Side-chain swaps in a minibinder against a Paenibacillus N-acetyltransferase

The target, an N-acetyltransferase from Paenibacillus: MNLNHIEEMPQLIRQATADEIATIVELKLRMFEEAGIKHYLKAEASAEIHATYAEMYRNLLAIHFVLEEEGSIVACAGAFLKSDIPYCFYETDCYGFIGDVYVMPEYRNRGYARRLTEEAISWLQAGGVKTIRLLASPAGRHLYETMGFKPTHEMELKL

The starting minibinder, 64 residues long: VKLTRKRARGFARWILEWLRRFGARVARSARAYINRLRASGLLTEEELRRLRRAVERAEREARR

Computed backbone of the complex, before any changes:
């Protein structure tokens, strides 16, 4: 019996292509559903998100990384270049933002979010940012802290 | 935020390193990214030739 010759298909991390934006939007909607906030999205939100990401990809202002396992995308992370009012603490015209970090439930606890986030950071560094921000879920906070992210003093007032 | 020449060059270095790390497995997605860099008009012909040669090398390795 040659069970030692059964090979598992290796994972592949790569950039998403423009043809895959629909898949990214679907993963984003799954993330919202799991957070219990999908009902905040208007019916046309998927098309608006898709158009926004397509424009950002075209201008090289955003990228998503995807993880394939056995030919299927099971996780992603997005990286975005954003502008703000210039501060004395910023050395560039923009900062990096990481979002859309999602791993399908059955693929969690395998280091996929960390690996995808590392690639997002690498892309943002190549884009010349000196600061990267994200919004950490409670479940993701420890991971981001081990990667060197620190909380800030930002506060929110919902009206 | 705008794609500047400096930023485009940073992304060119990034995709070259991406190809070095992952080789043939990422050749198709790297070519797609390089086409967007070319469409930006911010890279020189020499820079674009370097990117093309790197992705072509990865594509040849994929066929072996």
């Amino acid at each position: 019996m040659n069970l030692n010759h059964i090979e598992e298909m290796p994972q592949l991390i790569r950039q998403a292509t423009a043809d895959e934006i629909a898949t990214i939007v679907e993963l984003k909607l799954r993330m919202f559903e799991e957070a219990g906030i999908k009902h905040y999205l208007k019916a046309e939100a998927s098309a608006e998100i898709h158009a926004t990401y397509a424009e950002m990809y075209r201008n090289l202002l955003a990228i998503h990384f995807v993880l394939e396992e056995e030919g299927s995308i099971v996780a992603c992370a997005g990286a975005f270049l954003k502008s703000d009012i210039p501060y004395c603490f910023y050395e560039t015209d923009c900062y990096g933002f990481i979002g859309d970090v999602y791993v399908m439930p059955e693929y969690r606890n395998r280091g996929y979010a960390r690996r995808l986030t590392e690639e997002a950071i690498s892309w943002l560094q190549a884009g010349g940012v000196k600061t990267i921000r994200l919004l950490a879920s409670p479940a993701g906070r420890h991971l981001y802290e081990t990667m060197g992210f620190k909380p800030t003093h930002e506060m929110e007032l919902k009206l | 935020v705008k794609l500047t020449r400096k930023r485009a060059r940073g992304f060119a270095r990034w995709i070259l390193e991406w190809l070095r790390r992952f080789g043939a497995r990422v050749a198709r997605s790297a070519r797609a990214y390089i086409n967007r860099l070319r469409a930006s008009g911010l890279l020189t012909e020499e820079e674009l030739r370097r990117l093309r040669r790197a992705v072509e090398r990865a594509e040849r390795e994929a066929r072996r």

The site combined a largely nonpolar patch on the target, including Leu60, Ile63, Phe65 and Trp123, with the acidic Asp93 and Glu119 and a strand running through Gln15. The binder met it with an N-terminal loop and two helices. Every structure and outcome here was computed rather than measured, with a model's interface score judging each candidate against the baseline, the best design up to that point.

Candidate 1. R7E+R21I was far inferior by the score. In the binder's first helix, Arg7 and Arg21 had formed salt bridges with target Asp93 and Glu119, respectively. The swaps reversed one charge and erased the other, and no reliable pose emerged. Either could have been responsible.

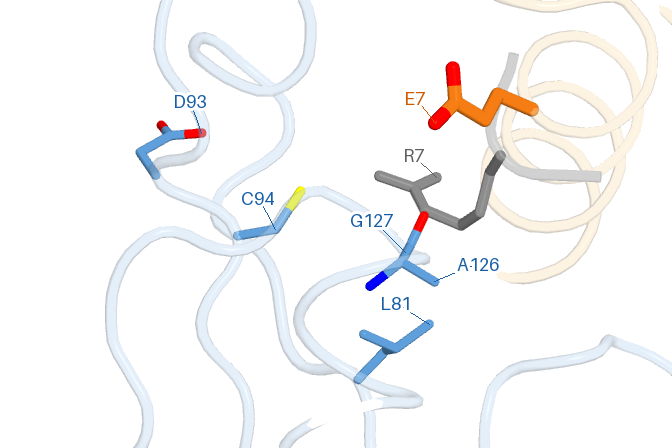
R7E near target Asp93 and Gly127, with the old side chain gray, the new one orange and target residues blue. In every panel, a dashed line is a polar contact in that particular model; the discussion ignores those that don't recur across predictions.

Candidate 2. G10A+S29V also scored far below the baseline. Binder Ala10, like the glycine, only grazed target Ala126. In the second helix, Ser29 had touched target Gln15 and hydrogen-bonded to it through its own backbone, whereas Val29 lay against target Arg14 and Thr17. These modest shifts did not explain so large a drop.

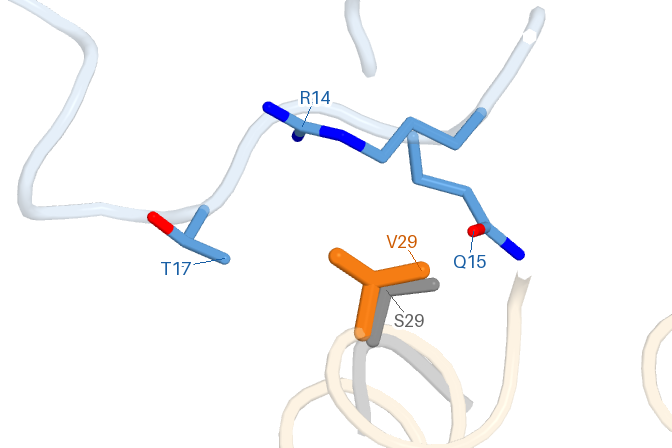
S29V beside target Arg14, Gln15 and Thr17.

Candidate 3. The score rated W14F+R25Y inferior. At binder position 14, the smaller ring kept target Phe65, Trp123 and Ala126 but traded Ile63 for Ser122. Binder Tyr25 made new hydrogen bonds to target Glu68 and the Leu12 backbone, while binder Ser29 lost its bond to target Gln15. The added contacts apparently did not repay the losses.

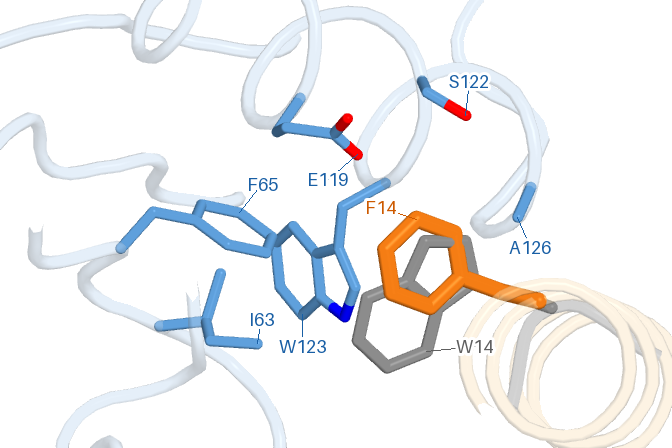
W14F among target Ile63, Phe65, Ser122 and Trp123.

Candidate 4. W18F+L37K proved far inferior and could not be placed with confidence. Binder Trp18 had rested on target Ile13, Arg14, Phe65 and Glu119, and binder Leu37 on target Leu60. A charged lysine beside that leucine may have been costly, but neither swap was isolated.

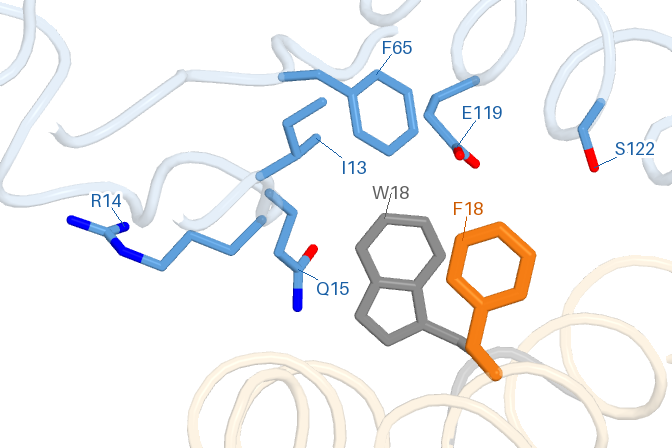
W18F, laid onto the earlier design's pose, near target Arg14, Phe65 and Glu119.

Candidate 5. With F11L+R25M, the result was far inferior, again without a dependable pose. Binder Phe11 had spanned target Leu60, Trp123, Ala126 and Gly127, and binder Arg25 had hydrogen-bonded to the target's Gln11 backbone. Leucine perhaps filled the ring's space poorly, although methionine also gave up a polar group.

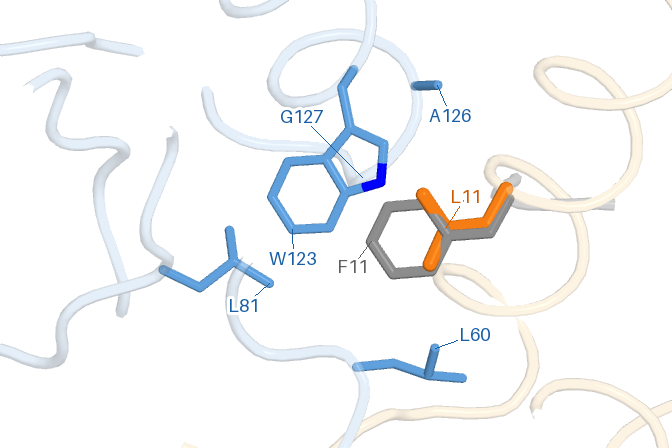
F11L amid target Leu60, Trp123, Ala126 and Gly127.

Candidate 6. G10M was inferior by the score. Methionine pressed against target Ala126, which glycine had hardly reached, but binder Arg25 lost its bond to target Gln11 and the bonding of binder Ser29 to target Gln15 rearranged. Extra bulk may have nudged the binder out of position.

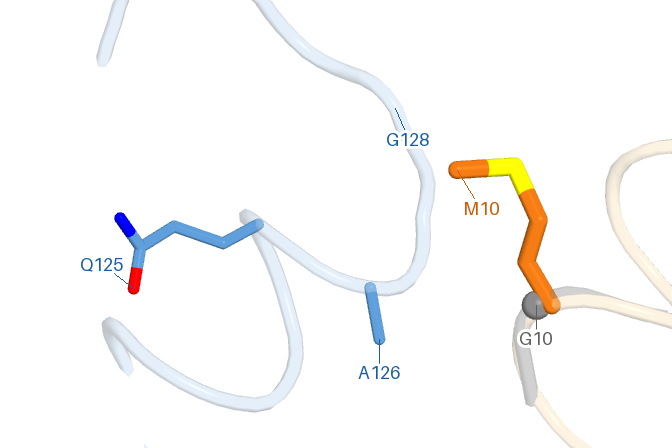
G10M next to target Gln125, Ala126 and Gly128.

Candidate 7. V1A+S29N scored about level with the baseline, which stayed. In the binder's loop, Ala1 lost target Leu61 but kept Leu81, Lys82 and Cys94, and its backbone bonded to Ser83. Binder Asn29 still engaged target Gln15, now bonding to that residue's backbone. Similar contacts plausibly accounted for the tie.

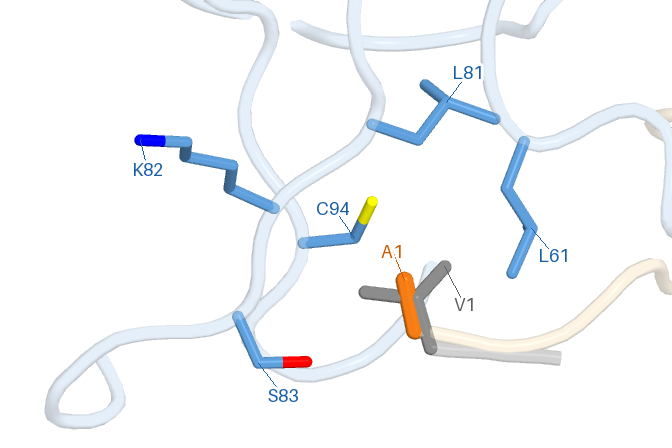
V1A with target Leu61, Leu81, Lys82, Ser83 and Cys94.

Candidate 8. R7E alone was far inferior, leaving no trustworthy pose. Binder Arg7 had both paired with target Asp93 and hydrogen-bonded to the Gly127 backbone. Glutamate could do neither and would probably repel the aspartate. This swap by itself was thus enough to produce a drop like the first candidate's.

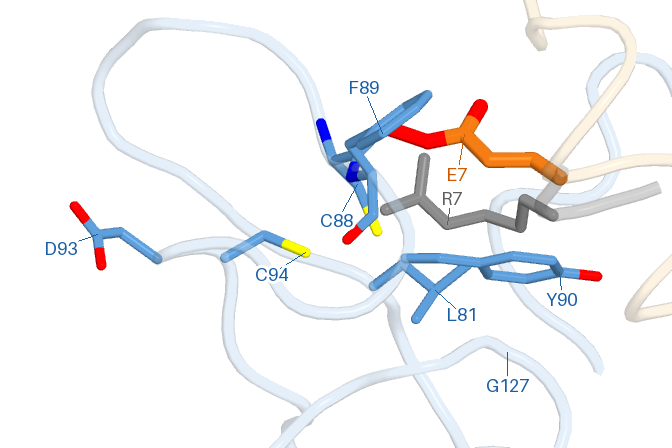
R7E with target Leu81, Asp93, Cys94 and Gly127.

Candidate 9. A32E+R36N was superior by the score and became the baseline. In the binder's second helix, Ala32 had lacked a steady contact; Glu32 reached target Thr17 and Ala18 and hydrogen-bonded to the Ala18 backbone. Binder Asn36 preserved arginine's bond to the target's Tyr57 backbone while touching Arg58 and Leu60. The extra anchor may have helped, as may removing a positive charge near target Arg58.

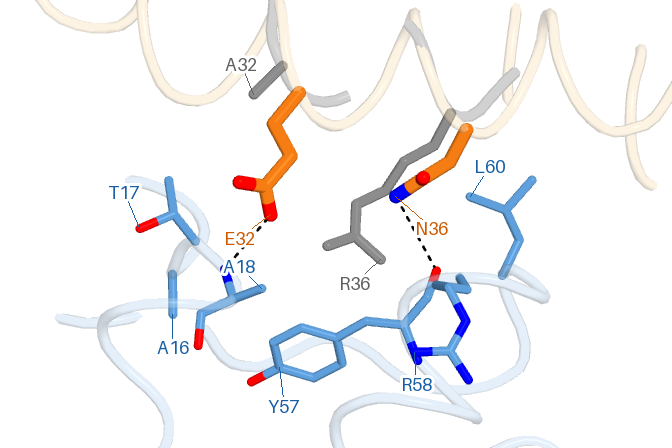
R36N and A32E with target Thr17, Ala18, Tyr57, Arg58 and Leu60.

Candidate 10. F11S came out inferior. Binder Phe11 had by now covered target Leu60, Leu81, Trp123, Ala126 and Gly127, whereas serine merely brushed Ala126. Binder Tyr33 also lost target Ile63. A small polar group probably left this nonpolar hollow unfilled.

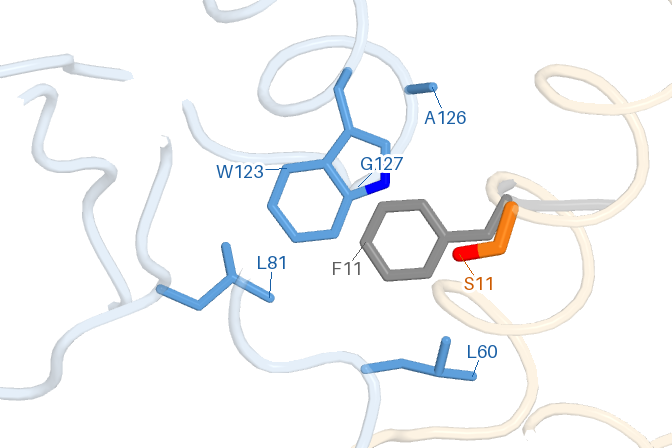
F11S facing target Leu60, Leu81, Trp123 and Ala126.

Candidate 11. By the score, V1I+N36A was inferior. Binder Ile1 touched the same target residues as valine had. Binder Ala36 kept only target Leu60, giving up Arg58 and the bond to the Tyr57 backbone, which made it the likelier cause.

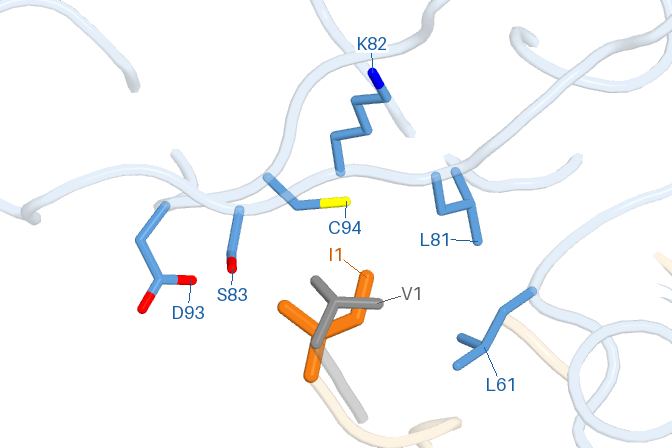
V1I against target Leu61, Leu81, Lys82 and Cys94.

Candidate 12. V1M left the score essentially unchanged, and valine stayed. Methionine held target Leu81, Ser83 and Cys94 while releasing Leu61 and Lys82. The binder's tip seemed tolerant of different nonpolar shapes.

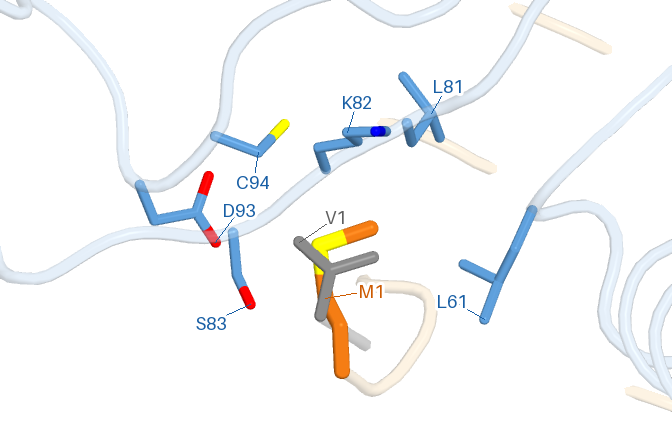
V1M near target Leu81, Ser83 and Cys94.

Candidate 13. R7E, tried on the current baseline, was far inferior. Without the binder arginine's links to target Asp93 and Gly127, the pose again became uncertain. The second-helix swaps had not compensated for this charge reversal.

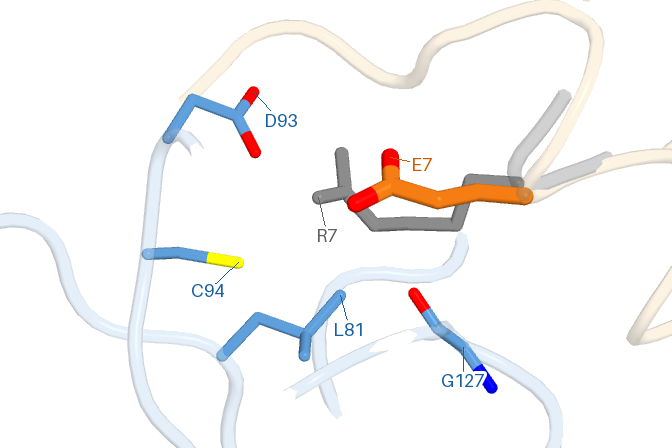
R7E, laid onto the earlier design's pose, near target Asp93 and Gly127.

Candidate 14. R21N+V26D roughly tied the baseline and was not kept. Binder Asn21 abandoned the salt bridge with target Glu119, while binder Asp26 settled against target Arg14, which valine had only skimmed. Either the bridge mattered little or the new contact offset its loss.

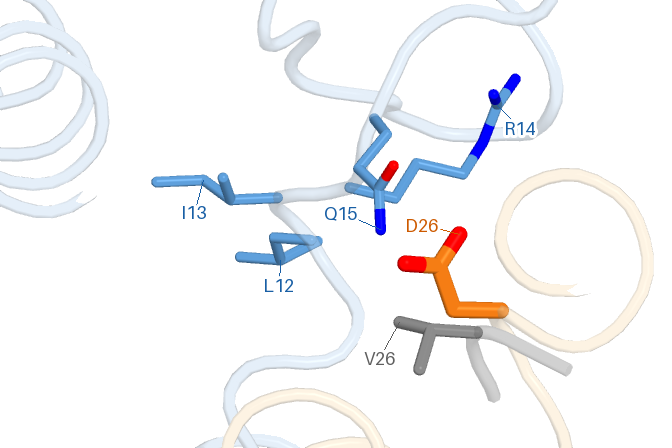
V26D alongside target Leu12, Ile13, Arg14 and Gln15.

Candidate 15. R7W was inferior by the score. Tryptophan retained the bond to the target's Gly127 backbone and added contact with Leu81 and Cys94, but could form no salt bridge with Asp93. Binder Phe11 also slipped off target Leu60. Position 7 thus seemed to favor a positive charge, with a neutral residue costing less than a negative one.

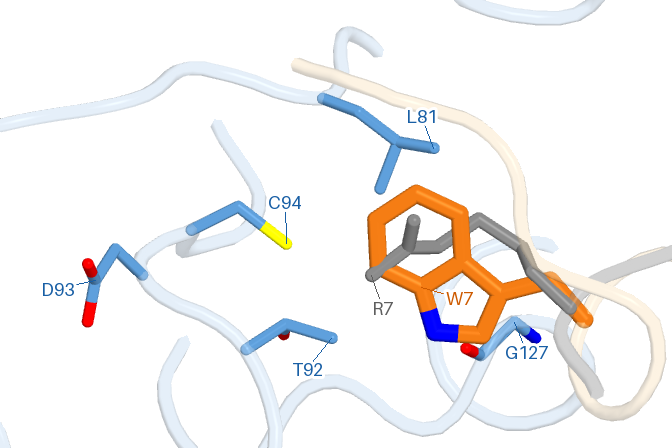
R7W among target Leu81, Asp93, Cys94 and Gly127.

Candidate 16. The score judged W18Q superior, and it was carried forward. Binder Trp18 had lain across target Ile13, Arg14, Phe65 and Glu119; glutamine only brushed Gln15 and Glu119. Binder Trp14 meanwhile gained target Gln15, but inferior candidates had shown that contact too. The contacts offered no clear explanation, though a neutral polar group may have suited this partly charged edge.

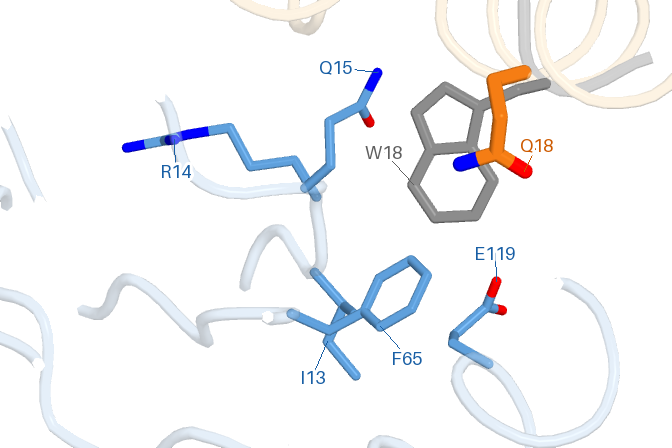
W18Q near target Arg14, Gln15, Phe65 and Glu119.

Candidate 17. Q18E+Y33V fell short of the new baseline. Binder Glu18 put a negative charge close to target Glu119. Binder Tyr33 had covered target Leu60 and Ile63 and hydrogen-bonded to Trp123, whereas valine scarcely reached Gln15 and Leu60. Repulsion and lost packing could both have contributed.

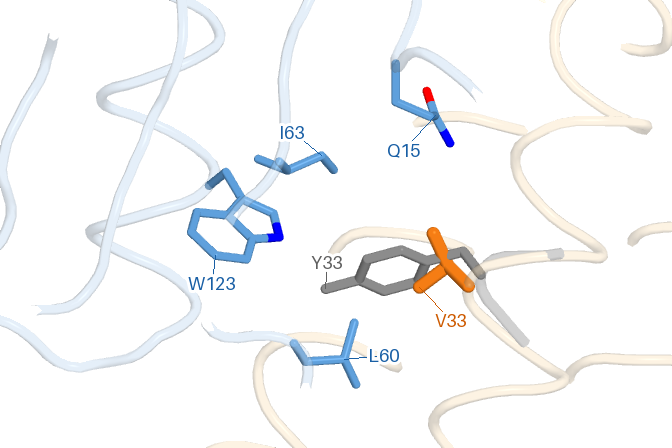
Y33V facing target Gln15, Leu60, Ile63 and Trp123.

Candidate 18. F22G+S29P was superior by the score and was adopted. Binder Phe22 had only grazed target Leu12 and Ile13, and glycine made no lasting contact. Binder Pro29 kept serine's contact with target Gln15 and added Thr17. Its rigid ring may have fitted the strand well, but the credit could not be divided.

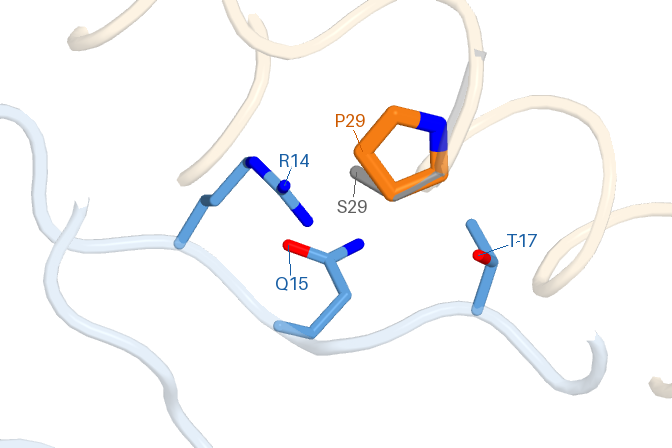
S29P beside target Arg14, Gln15 and Thr17.

That last candidate was the best overall, carrying W18Q+F22G+S29P+A32E+R36N. It was far superior to the start by the score, and its confidently predicted interface also included a salt bridge from binder Arg28 to target Asp19.

The final sequence: VKLTRKRARGFARWILEQLRRGGARVARPAREYINNLRASGLLTEEELRRLRRAVERAEREARR

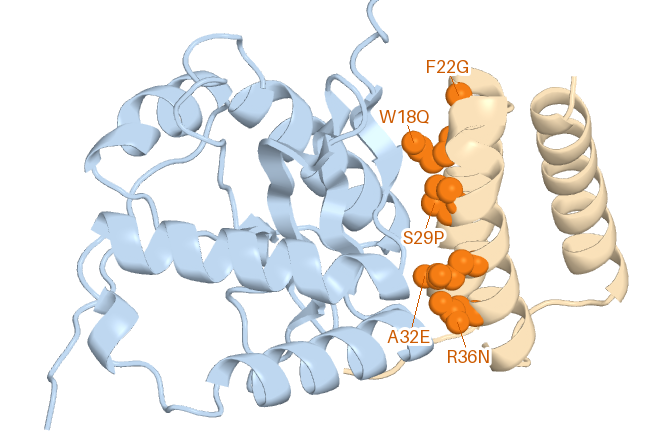
The final complex, with the target pale blue, the binder pale orange and side chains differing from the start as orange spheres.

What, then, did this target want? The predictions favored a positive charge at binder position 7, facing target Asp93, and a large nonpolar ring at 11. They also supported keeping binder Trp14, Tyr33 and Leu37 on the patch around target Leu60, Ile63 and Trp123, although those three were changed only in pairs with other swaps. Around this core, the favored binder had neutral glutamine at 18, glycine at 22 together with proline at 29, and side chains at 32 and 36 able to hydrogen-bond to the target's backbone. Position 1 appeared forgiving.

The predictions argued against an acid at binder position 7 and, less firmly, at 18, since both faced acidic target residues. They also disfavored bulk at 10 and a small polar residue at 11. More contact alone was no guarantee of stronger predicted binding.